The target is subunit IIB of a PTS galactitol transporter from the Terrabacteria group: MKTIIVACGGGIATSATTATKINGRLDDMGLSGKAKAEAVDIKSLDMFMNTADLYVSVTPMARGQQEYPIPTVSGIPFLTGIGADQAMQQIVELLKLK

The starting design is an 87-residue minibinder: SKDEMVDAAERAVNLLKEFVDQGMSGEEAVDLFVAMMKNIIDNLAGEYKDELRDILDDMADKLSQEDKEEYHDLLDEFLDEVKAALN

On the target, the site comprises a loop from Cys8 to Gly11, helical Ala13, Thr14 and Thr17, a loop from Val58 to Pro60, and a largely nonpolar patch of Ile76, Pro77, Leu79, Thr80 and Ile82. The starting binder meets it mainly through helix 2. All structures and changes in binding described here are computed, not measured.

Changing binder aspartate 31 to tryptophan tightens the predicted grip on the target. Asp31, in helix 2, has no steady contact, whereas Trp31 lies against target Val58, Thr59, Pro60 and Ile76. Its broad ring probably buries nonpolar surface that a short carboxylate cannot cover. Binder Glu28 also gains a hydrogen bond to the backbone of target Gly10. The substitution is carried forward.

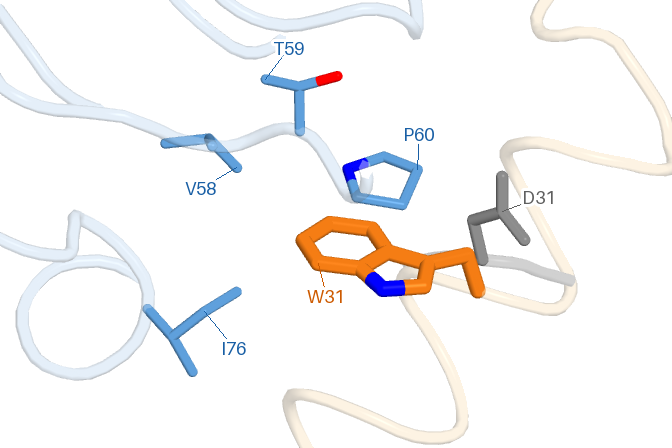
Aspartate 31 to tryptophan, with the old side chain gray, the new one orange, and target Val58, Thr59, Pro60 and Ile76 blue. Throughout, dashed lines are the polar contacts of just the one model drawn; the description keeps to bonds found in a majority of the models.

For asparagine 43 to histidine, the computed result is essentially unchanged binding. Either helix 2 side chain rests on target Ile82, so the ring appears to add little, and binder Phe19 loses contact with target Thr17. Asn43 stays.

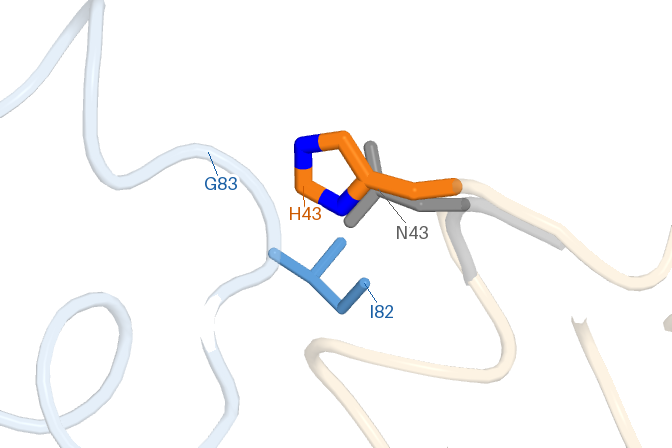
Asparagine 43 to histidine, beside target Ile82 and Gly83.

Calculations indicate that glutamate 28 to leucine, methionine 36 to arginine and leucine 44 to serine together strongly disfavor complex formation. The mutant cannot be placed reliably, so its contacts are unknown. In the best design so far, these helix 2 residues touch target Gly9 and Gly10, Thr80, and Ile82, respectively. A charge at 36 and a small polar group at 44 may suit the nonpolar patch poorly.

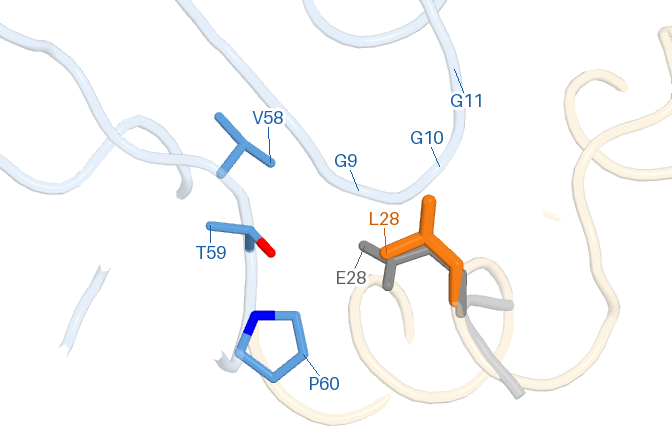
Glutamate 28 to leucine, overlaid on the earlier pose near target Gly9 to Gly11 and Val58 to Pro60.

Combining leucine 32 to lysine, alanine 35 to leucine and methionine 36 to arginine is predicted to be highly unfavorable for binding. Beforehand, Leu32 grazes target Thr14, Val58, Ile76 and Leu79, Ala35 sits on Ile76, and Met36 meets Thr80. No dependable pose emerges, perhaps because two charges and extra bulk enter the middle of the binding face.

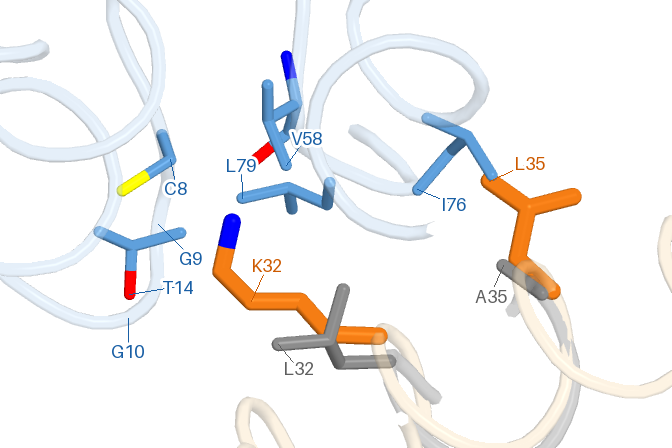
Alanine 35 to leucine and leucine 32 to lysine, overlaid on the earlier pose near target Thr14, Val58, Ile76 and Leu79.

If the binder changes glutamate 28 to threonine, tryptophan 31 to methionine and methionine 36 to tryptophan, its complex is expected to form far less readily. The resulting arrangement is uncertain. The mutant gives up the ring covering target Val58 to Pro60 and puts a rigid ring where a flexible chain met target Thr80, and either could contribute.

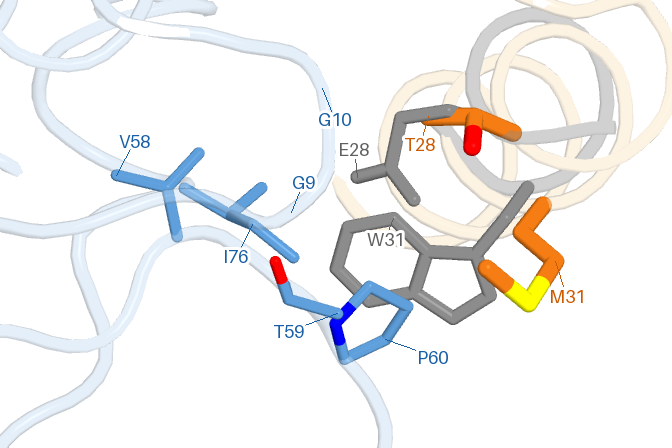
Glutamate 28 to threonine and tryptophan 31 to methionine, with target Gly9, Gly10, Val58 to Pro60 and Ile76.

With methionine 24 to glutamate, glutamate 28 to valine and isoleucine 40 to leucine, the modelled grip tightens. Binder loop residue 24 trades packing on target Gly10 for a hydrogen bond to Thr14. Residue 28 leaves target Gly9 and Gly10 for Pro60, and Leu40 reaches target Ile82 as well as Thr80. Binder Phe19 and Gln22 gain contacts with target Leu79 and Ala13, respectively. Pairing a carboxylate with a hydroxyl and valine with a proline ring plausibly helps, although no substitution is isolated. All three are kept alongside Trp31.

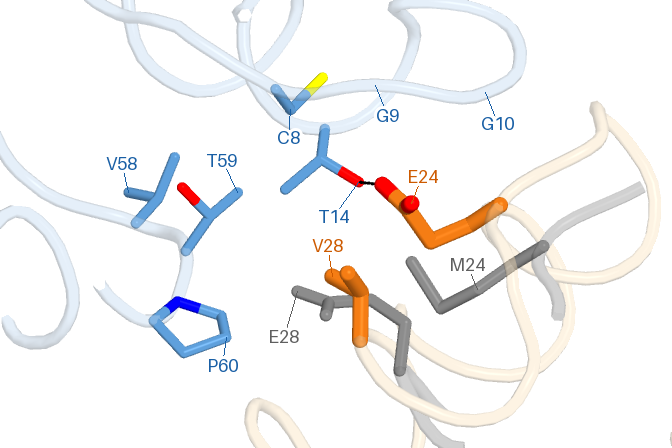
Glutamate 28 to valine and methionine 24 to glutamate, with target Gly9, Gly10, Thr14 and Pro60.

The predicted result of alanine 35 to glycine is poorer binding. Without the methyl group, the residue only brushes target Ile76. Binder Val28 loses target Pro60 and binder Trp31 loses target Val58, which binder Leu32 picks up. The methyl probably fills a small space, and glycine may also weaken the helix. Ala35 is retained.

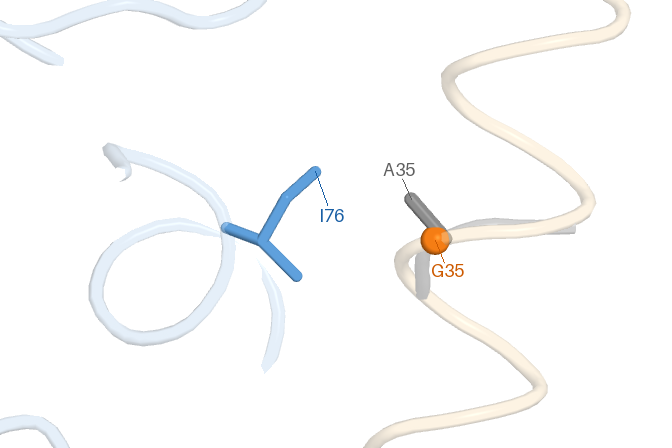
Alanine 35 to glycine, opposite target Ile76.

In the calculations, glutamate 24 to aspartate, leucine 32 to valine and methionine 36 to valine strongly disfavor the complex. Asp24 keeps the bond to target Thr14 and adds bonds to the backbone of Ile12, Ala13 and Thr14, while Val32 still touches Thr14. However, residue 36 loses target Ile76, binder Val28 loses target Pro60, and binder Asn39 loses both its packing and its backbone bond with target Ile82. Extra hydrogen bonds at one end apparently fail to offset losses elsewhere.

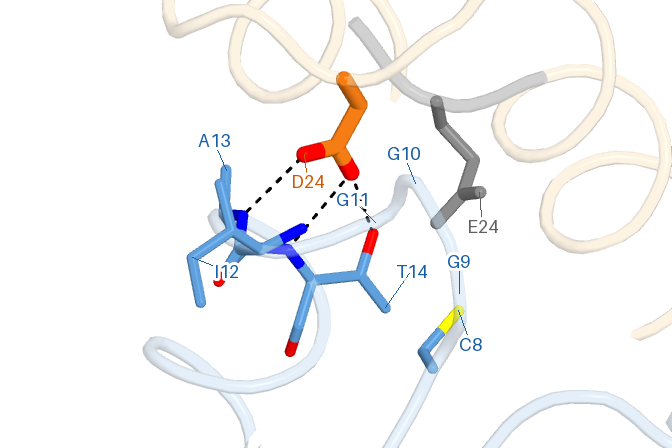
Glutamate 24 to aspartate, with target Cys8 through Thr14.

Together, leucine 32 to valine, methionine 36 to glycine and asparagine 39 to aspartate are computed to be very unfavorable for binding, and leave no trustworthy pose. Glycine removes a side chain spanning target Ile76, Leu79 and Thr80. Asn39 hydrogen-bonds to target Thr80 and the Ile82 backbone, an arrangement that aspartate, lacking the amide donor, may be unable to sustain.

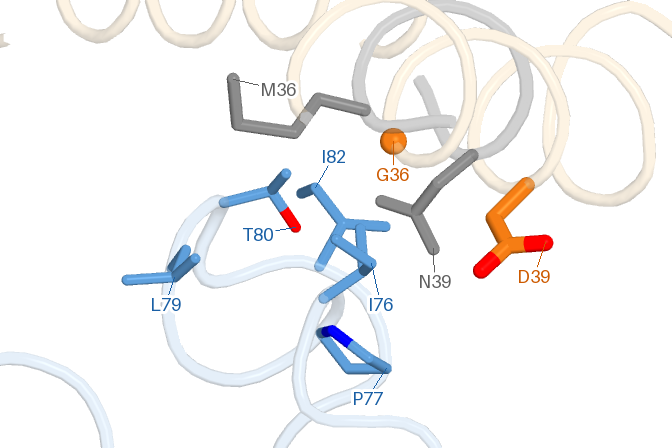
Asparagine 39 to aspartate and methionine 36 to glycine, with target Ile76, Leu79, Thr80 and Ile82.

If glutamate 24 to alanine, alanine 35 to serine and leucine 44 to alanine are introduced, the complex is predicted to form much less readily. Its geometry is unresolved. The alanines remove the carboxylate that bonds to target Thr14 and most of the side chain touching target Ile82, while serine may place a hydroxyl against nonpolar target Ile76.

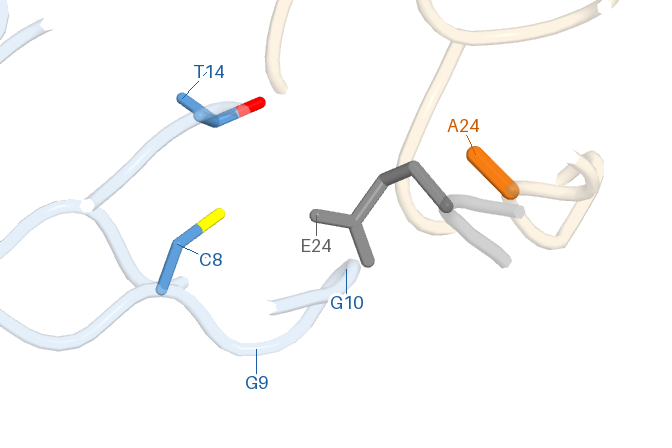
Glutamate 24 to alanine, near target Cys8, Gly9, Gly10 and Thr14.

With serine 25 to aspartate, the predicted grip neither tightens nor loosens appreciably. Ser25, in the binder loop, has no steady contact, and Asp25 only skims target Gly10. Binder Glu24 gains bonds to the backbone of target Gly9 and Gly10, and binder Leu32 meets target Val58, without evident benefit. The best design so far is unchanged.

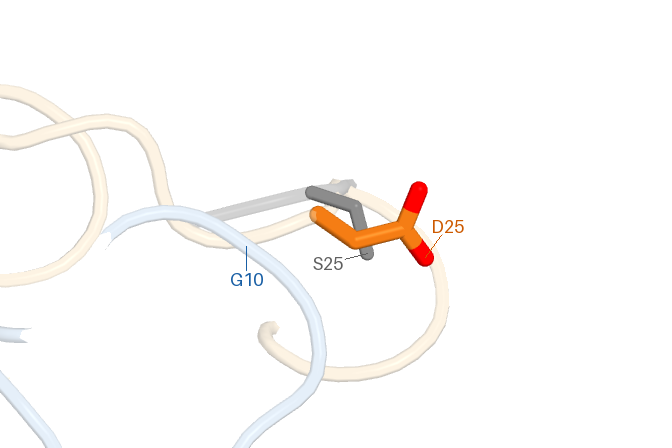
Serine 25 to aspartate, beside target Gly10.

For glutamate 24 to glutamine, valine 28 to isoleucine and alanine 35 to leucine, the net prediction is poorer binding. Gln24 preserves the bond to target Thr14, and residue 28 shifts from target Pro60 to Gly9. Leu35 reaches target Pro60 in addition to Ile76, while binder Trp31 loses target Val58 and Thr59. The larger neighbors may be crowding the tryptophan away from that loop.

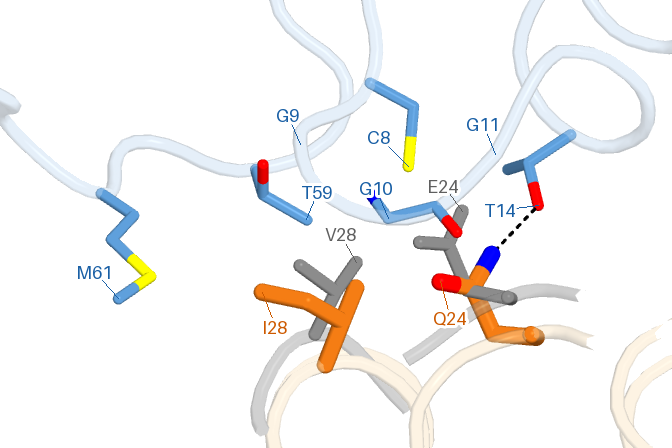
Glutamate 24 to glutamine and valine 28 to isoleucine, with target Gly9, Gly10, Thr14 and Thr59.

Modelling indicates that leucine 15 to lysine, alanine 35 to serine and asparagine 39 to glutamine heavily disfavor association, with no reliable placement of the binder. Leu15, in helix 1, previously lies against target Leu79, and Ala35 against Ile76, so both nonpolar target residues lose a nonpolar partner. The longer amide at 39 may also misalign the bonds to target Thr80 and Ile82.

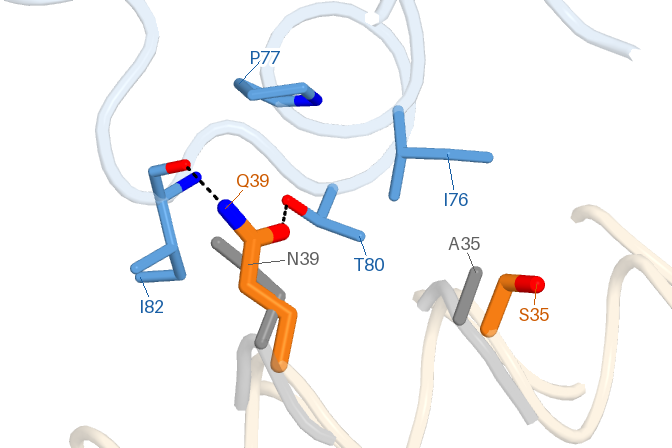
Asparagine 39 to glutamine and alanine 35 to serine, with target Ile76, Pro77, Thr80 and Ile82.

The combination of leucine 15 to arginine, glutamate 24 to aspartate and leucine 44 to glutamate is highly unfavorable for predicted binding. New contacts cannot be assigned with confidence. Charged groups replace the leucines touching target Leu79 and Ile82, a likely mismatch, although the effect of the shorter acid at 24 cannot be separated.

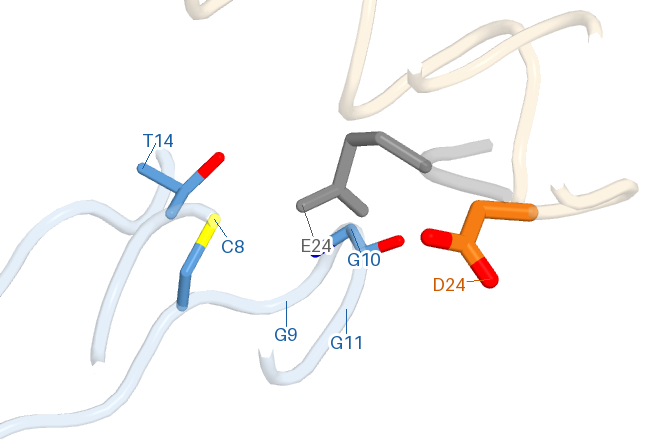
Glutamate 24 to aspartate, near target Cys8 to Gly11 and Thr14.

With serine 25 to aspartate, asparagine 43 to threonine and phenylalanine 78 to tyrosine, the computed grip tightens. Asp25 lightly touches target Gly9 and Gly10, and binder Glu24 again bonds to their backbone. Thr43 rests on target Ile82 as asparagine did, and binder position 78, in helix 4, has no steady target contact before or after. Since Asp25 alone produces the same Glu24 bonds without a gain, the contacts do not explain the improvement. All three substitutions are kept.

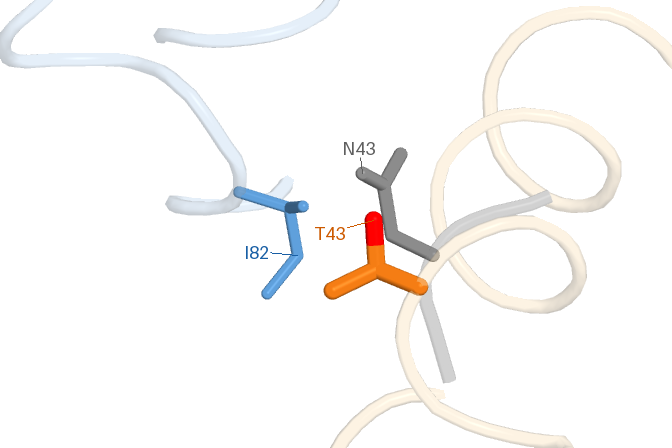
Asparagine 43 to threonine, against target Ile82.

If the binder then takes leucine 32 to glutamine, alanine 35 to glycine and leucine 40 to isoleucine, the complex is expected to form far less readily. No credible pose is found. Glutamine brings polarity to a position bordering target Val58, Ile76 and Leu79, and glycine repeats a substitution that is unfavorable alone. Isoleucine restores the starting residue opposite target Thr80, with an unknown share in the loss.

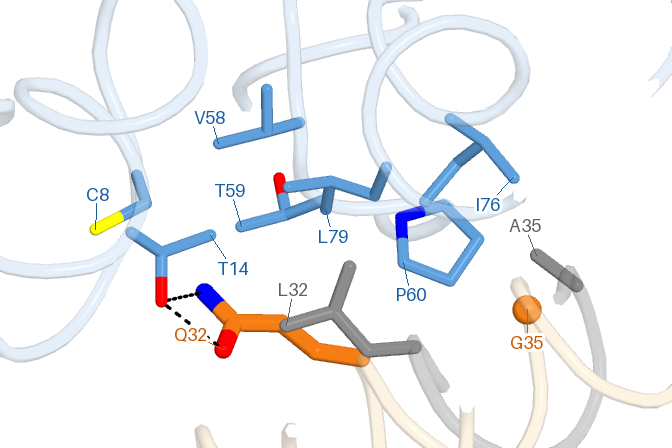
Leucine 32 to glutamine and alanine 35 to glycine, with target Thr14, Val58, Ile76 and Leu79.

The best design overall carries Glu24, Asp25, Val28, Trp31, Leu40, Thr43 and Tyr78. Its interface is modelled with confidence, and it is predicted to bind far better than the starting design: SKDEMVDAAERAVNLLKEFVDQGEDGEVAVWLFVAMMKNLIDTLAGEYKDELRDILDDMADKLSQEDKEEYHDLLDEYLDEVKAALN

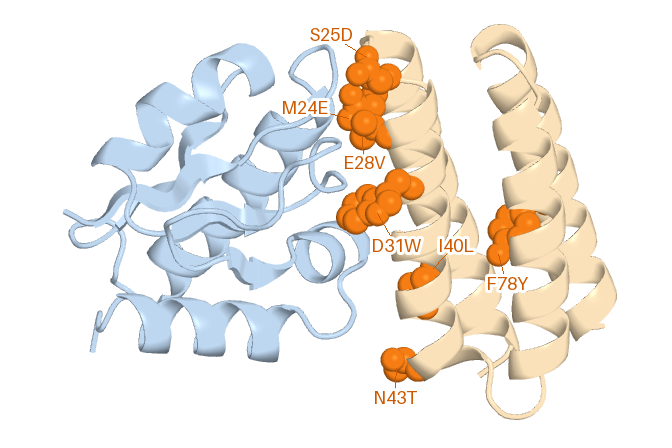
The final complex, with the target pale blue, the binder pale orange and side chains that differ from the start as orange spheres.

The predictions favor a mostly nonpolar binder helix flanked by hydrogen bonds. The clearest single gain is a large aromatic at 31, covering target Val58 to Pro60 and Ile76, with compact Val28 and Ala35 beside it in the best design. Binder Leu15, Phe19, Met36, Leu40 and Leu44 supply hydrophobic side chains to the target patch from Ile76 to Ile82, and Leu32 borders it. At one end, the carboxylate of binder Glu24 bonds to target Thr14 and the Gly9 and Gly10 backbone; at the other, the short amide of binder Asn39 bonds to target Thr80 and the Ile82 backbone. Binder positions 25 and 43 tolerate some variation. The predictions argue against glycine at 35 and, from combined substitutions only, against bulk or polarity at 35, charged or polar residues at 15, 32 and 44, and replacement of Met36 or Asn39.